# A minibinder on a Nocardioides SCP domain-containing protein

Let's begin with the surface that the binder covered. Our target, an SCP domain-containing protein from Nocardioides, offered an extended stretch near its N-terminus, a helix face rich in leucine, and a polar patch of serines flanked by arginines. The starting design, a 64-residue minibinder, laid its first strand along the extended stretch, its second helix against the leucines, and its first helix over the polar patch.

The target sequence: MTKIFRLVACTVLGLALGMAGSPSEAAVVAPSGVTRSVVSVQDVVPTRLLIQRLLEDRVLALTNVERRKHGCPTLRANTYLRKSARGHTVTMAAHDLMSHQLPGEPYFSRRITRAGYRGWSSVAENVARGFSGPSSVVRAWMNSPSHRRNILNCRYRDLGVGVALDGGQLWWTQNFGRR

The starting binder: MKIQILELEMGISPEDYKEDPEFVKSIFLTVLKHLGYDVDEKSIEVKVDKKKNIVIARGEAVKR

Folding the sequences together gives this model.
């Protein structure tokens, strides 16, 4: 089973013993019972979308940590760049293929424009797969000269991040922009 | 009142957890609040499952 997030519930019940309010005014003891059950929450669509957004937002935050260390202005989250990044990430995951352009896809710059990010003077893209979290993927990009150059290009002002889970691994895209 | 101990297994590696522990806790809190739980934030603990190479967050919560 290739699910990454799984919720396990253990119930602790506060039970009243002695049925409070007896004529003797006996103290009520609230015993606790613990039951454990396992629930996979990643298959619930709203929860999966929430986790996706949390991961995407954290990548933006960690990218900005690296940019501030190097004197670049922080990037603003951009809805159209996120839409472009998410669409490409889903396409890579569906094809099980990491590429800046899959068969039948336009170039990333055209995907960015089609998503609504128009009038840009410069755009870029980083992709990755198989990293389990935001810290590891940002570190991997920073250790790759071409990806690092995109992150540390101080001319960019906007970022969109896309994350997809497929086949038990995470797929990641950054789309950078300047208008 | 029904207190539950909830665990969330996360496909986040122990290395990612070490580098960003507060993010792991924030996932747990945010997900459980979305599912309708009031979580006792002071109860949140994270453990590593080295065999699965994942982290597990747990905490005490009450269904709203």
């Amino acid at each position: 089973m290739t699910k990454i997030f799984r919720l396990v519930a253990c119930t602790v019940l506060g039970l009243a013993l002695g049925m409070a309010g007896s004529p003797s005014e006996a103290a009520v003891v609230a015993p606790s019972g613990v039951t454990r059950s396992v629930v996979s929450v990643q298959d619930v669509v709203p929860t999966r979308l929430l986790i996706q957004r949390l991961l995407e937002d954290r990548v933006l935050a960690l990218t900005n940590v690296e940019r501030r260390k190097h004197g670049c202005p922080t990037l603003r989250a951009n809805t159209y760049l996120r839409k472009s990044a998410r669409g490409h990430t889903v396409t890579m995951a569906a094809h099980d293929l990491m590429s800046h352009q899959l068969p039948g896809e336009p170039y990333f710059s055209r995907r960015i424009t089609r998503a609504g990010y128009r009038g840009w003077s410069s755009v870029a893209e980083n992709v990755a797969r198989g990293f389990s979290g935001p810290s590891s993927v940002v570190r991997a990009w920073m250790n790759s000269p071409s990806h690092r150059r995109n992150i540390l290009n101080c001319r960019y002002r906007d970022l969109g991040v896309g994350v997809a889970l497929d086949g038990g691994q995470l797929w990641w895209t950054q789309n950078f922009g300047r208008r | 009142m029904k207190i539950q101990i909830l665990e969330l297994e996360m496909g986040i590696s122990p290395e990612d957890y070490k580098e960003d522990p507060e993010f792991v806790k924030s996932i747990f809190l945010t997900v459980l609040k979305h599912l309708g739980y009031d979580v006792d934030e002071k109860s949140i603990e994270v453990k590593v499952d080295k065999k699965k190479n994942i982290v597990i967050a747990r905490g005490e919560a009450v269904k709203r």

Every structure and binding effect here was computed, and none was measured. A script chose the swaps, and each variant was built on the running best and compared with it.

## The N-terminal end and the second helix

Once K2->E, Q4->L, I5->E and T30->E were in place, the binder was predicted to hold the target more loosely. Binder positions 2, 4 and 5 had lain along target C10 to L13; now the pose shifted, and they sat near target T35, V38 and V39. On the second helix, E30 kept target L54 but lost L50. Putting carboxylates beside greasy surfaces may have been costly, though no single swap could be blamed. The starting design stayed.

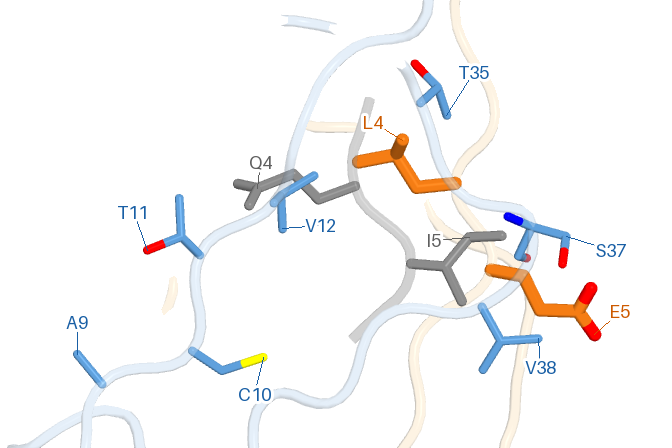
I5->E and Q4->L with target A9 to V12, T35, S37 and V38, with old side chains in gray, new ones in orange and target residues in blue. Dashes in these pictures mark polar contacts in a single prediction; the description keeps to bonds found in a majority of the models.

In our computational screen, I3->K was predicted to strengthen binding, and it became the running best. This loop residue actually gave up its backbone hydrogen bond with target V12. Elsewhere, binder E9 gained a salt bridge with target R36, while binder K2 left target L13 and binder E15 left target R139. That mixed exchange did not readily explain the gain.

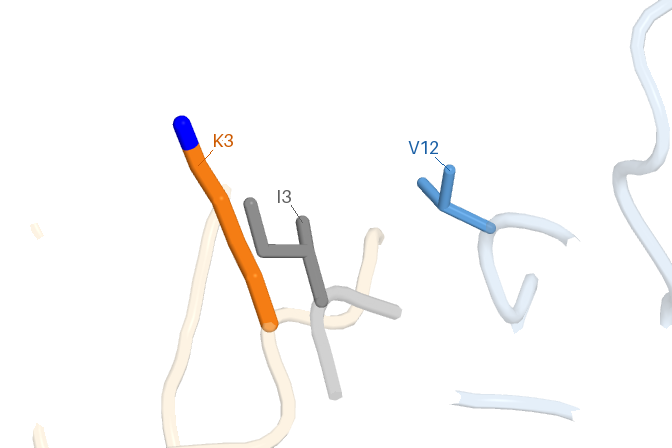
I3->K beside target V12.

The L6->N variant looked, in prediction, like a far worse binder than the running best. In the first strand, leucine had rested against target A9; with asparagine, the binder could not be placed reliably. Asparagine is polar and a poor strand former, so both packing and strand pairing may have suffered.

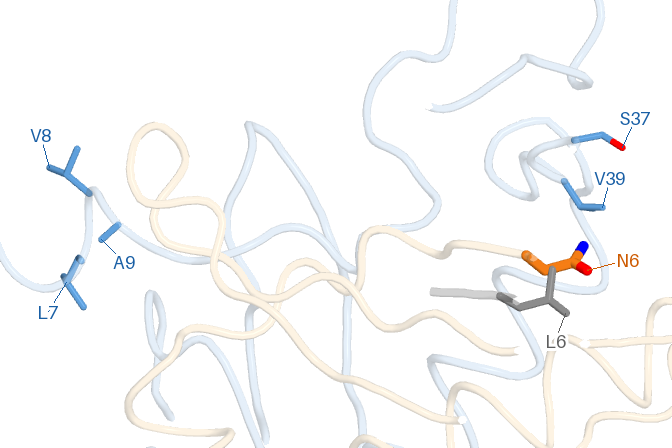
L6->N with target L7, V8, A9, S37 and V39.

With Q4->Y, S13->L, T30->Y and L35->Y installed, modelled binding was far looser, and no dependable pose emerged. Binder S13, in a loop, had hydrogen-bonded to target S132, and leucine lacks its hydroxyl. The helix tyrosines might also have crowded target L50, L54 or T47, but these effects could not be separated.

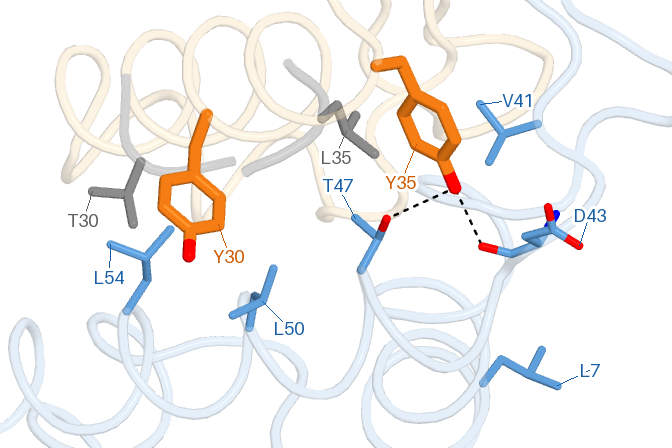
L35->Y and T30->Y with target L7, V41, D43, T47, L50 and L54.

## The polar patch and the paired strand

Our screen predicted that D20->E would greatly weaken binding. The longer loop side chain kept its salt bridge with target R58 and even reached target L62 and S135. But the pose shifted, and binder D16 lost some of its hold on target S135 and S136. The extra methylene perhaps bought new contacts at the expense of a neighbor's fit.

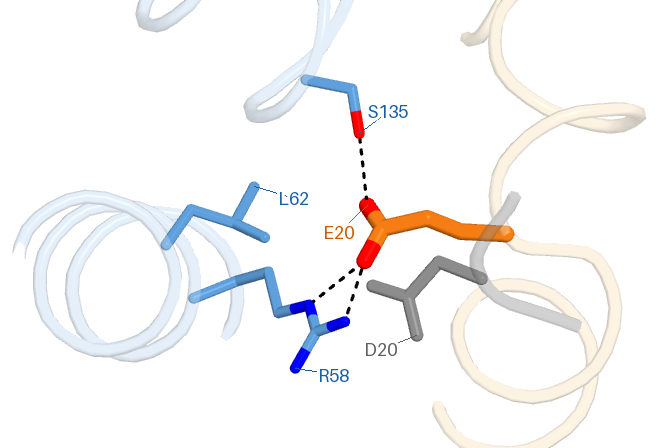
D20->E with target R58, L62 and S135.

The Q4->L variant looked like neither a better nor a worse predicted binder, so glutamine stayed. It had only grazed target A9, C10 and T11, whereas leucine settled against T11. Apparently a little more packing at this end of the strand counted for little.

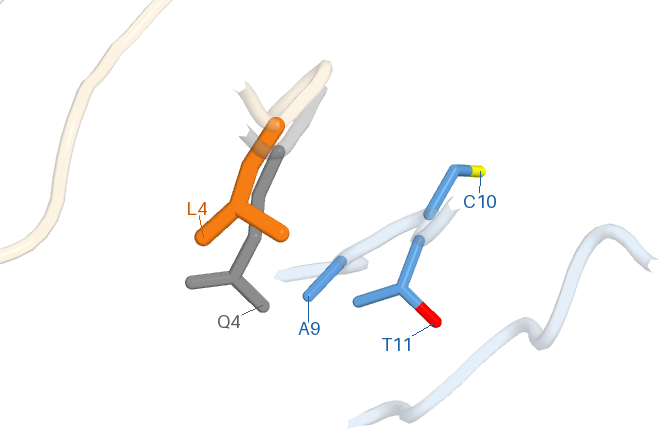
Q4->L with target A9, C10 and T11.

Once L8->G, E9->M, I12->L and L32->I went in, the binder was expected to bind far more loosely, and its placement became uncertain. Binder L8 had leaned on target L7, and binder E9 had formed salt bridges with target R6 and R36; positions 12 and 32 had made only glancing contact. A flexible glycine and a lost charge in the strand were plausible causes, though neither was isolated.

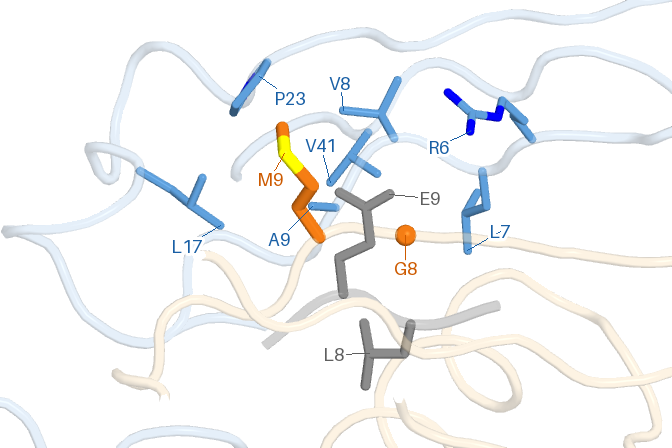
E9->M and L8->G with target R6 to A9, L17, P23 and V41.

In the screen, L6->F, L8->F, E19->I and H34->S together were predicted to weaken binding sharply. No trustworthy pose came back, so only the old contacts offered clues. Bulky rings replaced the leucines on target A9 and L7, binder position 19 lost the charge that had paired with target R139, and position 34 lost the ring that had covered target P46, T47 and L50.

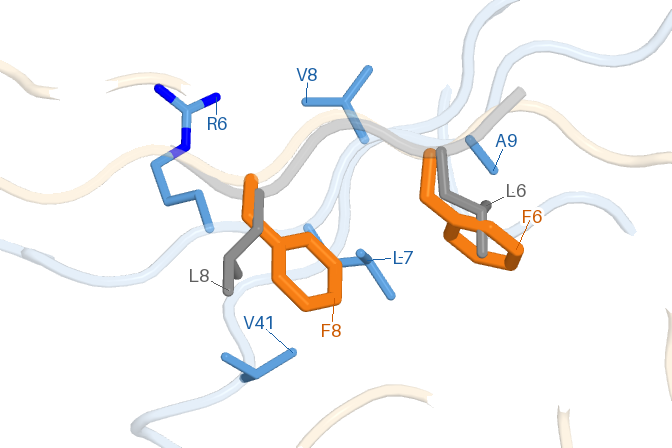
L8->F and L6->F, with the variant laid onto the earlier design's pose, beside target R6 to A9 and V41.

The I27->V variant looked about level with the running best in predicted binding and was not kept. Both side chains, on the second helix, merely brushed target F5 and L54, so trimming a methyl group probably removed little.

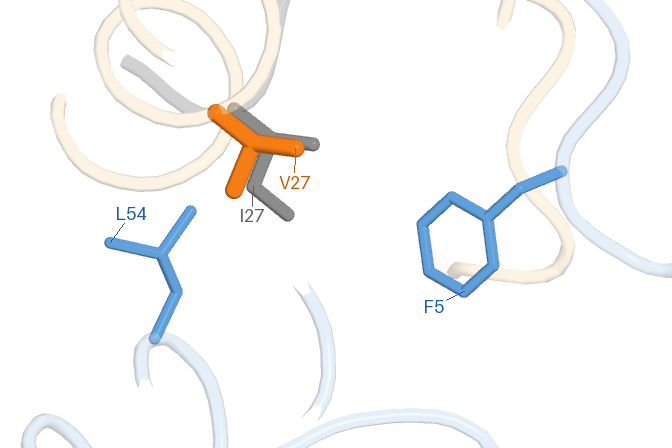
I27->V with target F5 and L54.

With D16->N in place, computed binding was far looser. This first-helix aspartate had hydrogen-bonded to target S132 and S136 and to the backbone of G133, S135 and S136. Asparagine kept much of that network, yet the pose shifted and binder I5 lost its pairing with target C10. Notice that this patch lay at the start of a target helix, where exposed backbone amides favor a negative charge. A neutral side chain probably anchored there less well.

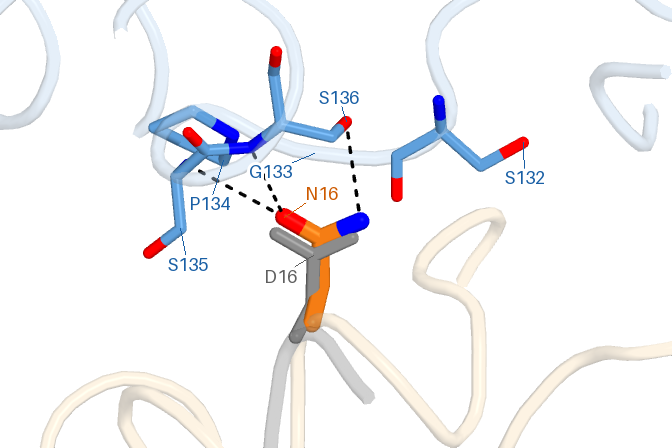
D16->N with target S132 to S136.

## The helix faces and the sheet

Our screen predicted that T30->S would strengthen binding, and it joined I3->K in the running best. Threonine had pressed against target L50 and L54, while serine only skimmed them. The smaller residue may have eased the fit between the helices, but no new contact accounted for the improvement.

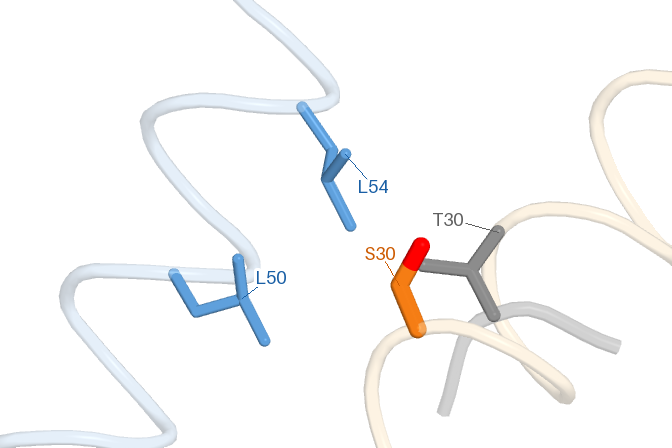
T30->S with target L50 and L54.

The R58->T variant, in the binder's fourth strand, looked like a worse binder in the model. Neither residue touched the target consistently, and binder Q4 and E7 even gained contacts, including a salt bridge from E7 to target R36. The contacts left this loss unexplained.

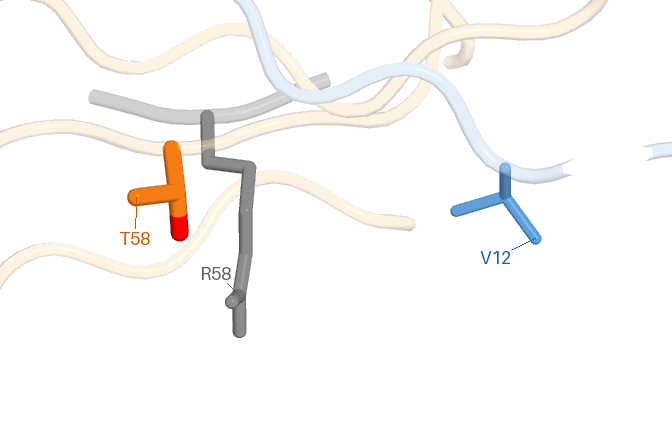
Binder R58->T with target V12.

Once E7->D, L8->F, E19->L and H34->N were introduced, the predicted grip was far looser. In a shifted pose, binder positions 7 and 8 came away from target V8 and L7. Binder L19 touched target R139 without the former salt bridge, and binder N34 kept only target L50. Strand and helices both lost contacts, so the damage may have been shared.

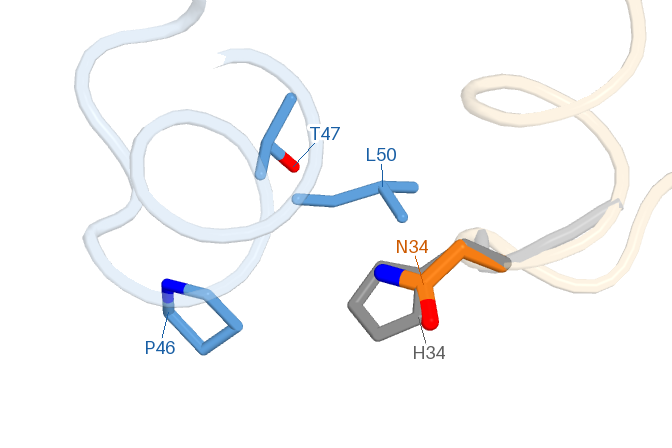
H34->N, with the old binder laid onto the new pose, beside target P46, T47 and L50.

## Along the first strand

In our screen, E9->L, M10->L, E19->L and L35->M were predicted to weaken binding greatly. The binder took a different pose, with positions 9 and 10 leaving target R6 and F5, and binder M35 resting on target V41. Removing the glutamates ended the salt bridges to target R6 and R139, which may have helped orient the binder.

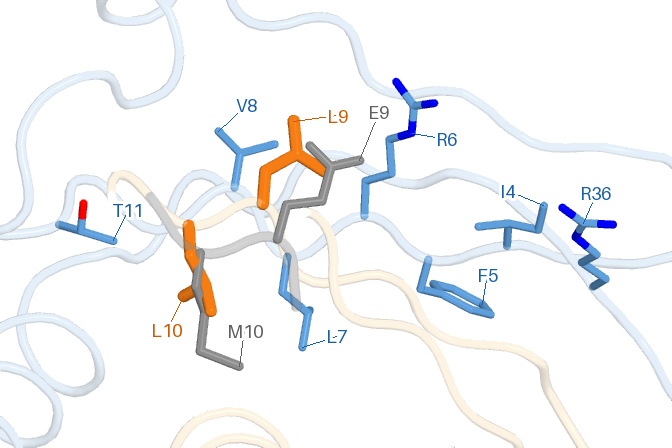
E9->L and M10->L with target I4 to V8, T11 and R36.

The L6->I variant looked like a worse predicted binder than the running best. Isoleucine kept the contact with target A9 and added L7, so lost packing was not the explanation. Taken with the asparagine result, this suggested that leucine's shape mattered as well as its greasiness.

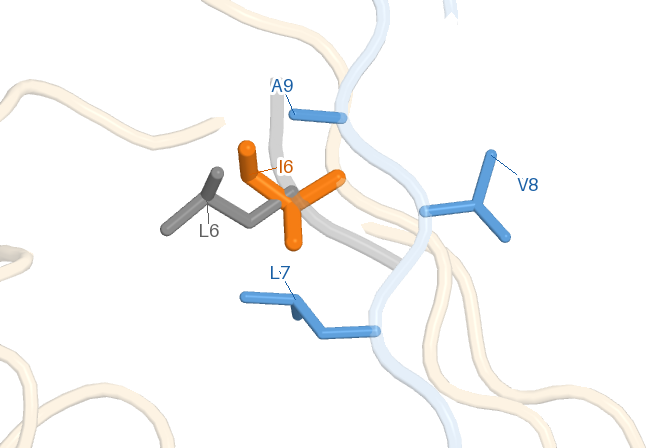
L6->I with target L7, V8 and A9.

With I5->Y, L6->W, E7->H and R58->I in place, the binder was modelled as binding more loosely. Backbone pairing with target C10 and V8 survived, the new rings added packing between target L7 and V12, and binder position 58 still made no lasting contact. The extra contacts did not explain the decline.

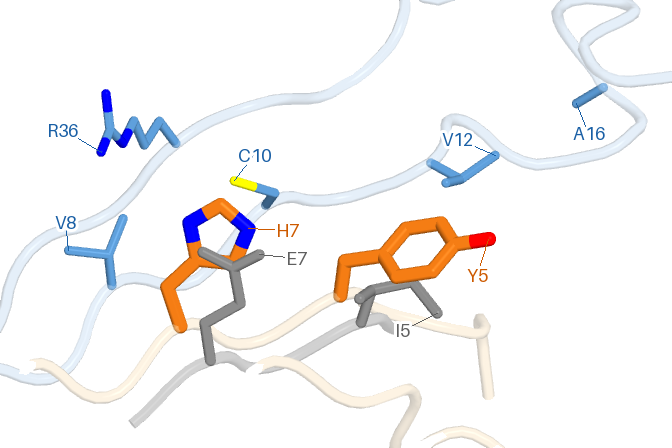
I5->Y and E7->H with target V8, C10, V12, A16 and R36.

The screen predicted that E9->R would weaken binding severely. Glutamate had held target R6 through both backbone pairing and a salt bridge. Arginine instead made a backbone hydrogen bond to target Q42 in a shifted pose, and the strand lost its pairing with target V8 and C10. Repulsion from target R6 was a likely contributor.

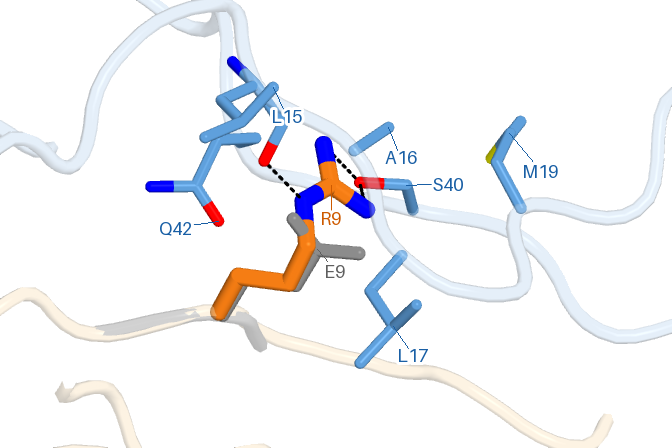
E9->R, with the old binder laid onto the new pose, beside target L15 to L17, M19, S40 and Q42.

The variant with E7->R, G11->P, K42->D and R58->T looked like a better binder in prediction and became the running best. Here the first strand changed partners. Binder position 7 traded backbone pairing with target V8 for V39 and V41, and binder I5 moved from target C10 to V39. In the following loop, G11 had paired with target I4, whereas P11 nestled against target I51, L165 and L170, a hydrophobic patch that plausibly suited its ring. Binder positions 42 and 58 made no persistent contact, and R58->T alone had hurt. That pointed toward positions 7 and 11 without isolating either.

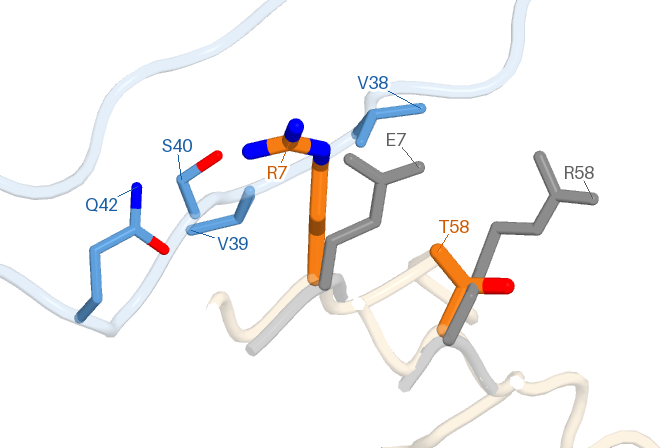
E7->R and R58->T, with the old binder laid onto the new pose, beside target V38, V39, S40 and Q42.

## The whole interface

That variant was the overall best, carrying I3->K, E7->R, G11->P, T30->S, K42->D and R58->T. It was predicted to bind far better than the start, with a confidently modelled interface.

Its sequence: MKKQILRLEMPISPEDYKEDPEFVKSIFLSVLKHLGYDVDEDSIEVKVDKKKNIVIATGEAVKR

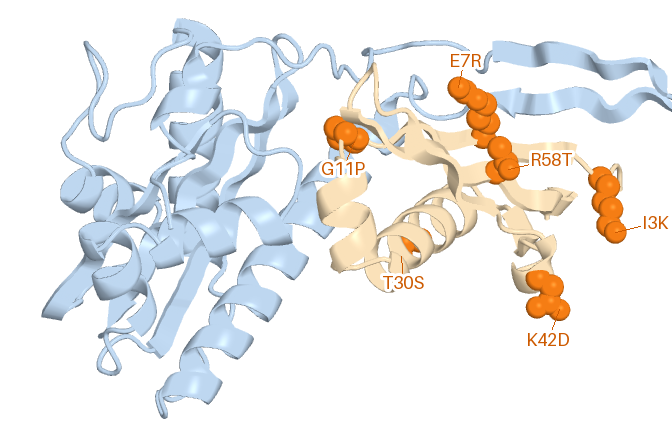
The whole final complex, with the target in pale blue, the binder in pale orange and side chains that differ from the start as orange spheres.

So what did this target want? The predictions favored a binder strand, positions 5 to 9, running along target R36 to Q42 and held by backbone hydrogen bonds, with leucines at 6 and 8 and a proline just beyond at 11. Against the target helix spanning T47 to R58, they favored hydrophobic binder residues F23, I27 and V31, a histidine at 34 and a small serine at 30. At the polar patch, they favored acids: binder D16 at target S135 and S136, binder E19 at target R139, and binder D20 at target R58. The case for L8, P11, E19 and H34 rested on contacts and combined swaps, and that for F23 and V31 on contacts alone.

The predictions argued against neutralizing binder D16, lengthening D20, reversing the charge of E9, or replacing L6, and variants that added aromatic rings to the first strand all fared worse. Those swaps were tried before the strand changed partners, so the strand lessons in particular might not transfer to the final pose. Throughout, extra contact alone was a poor guide to better predicted binding.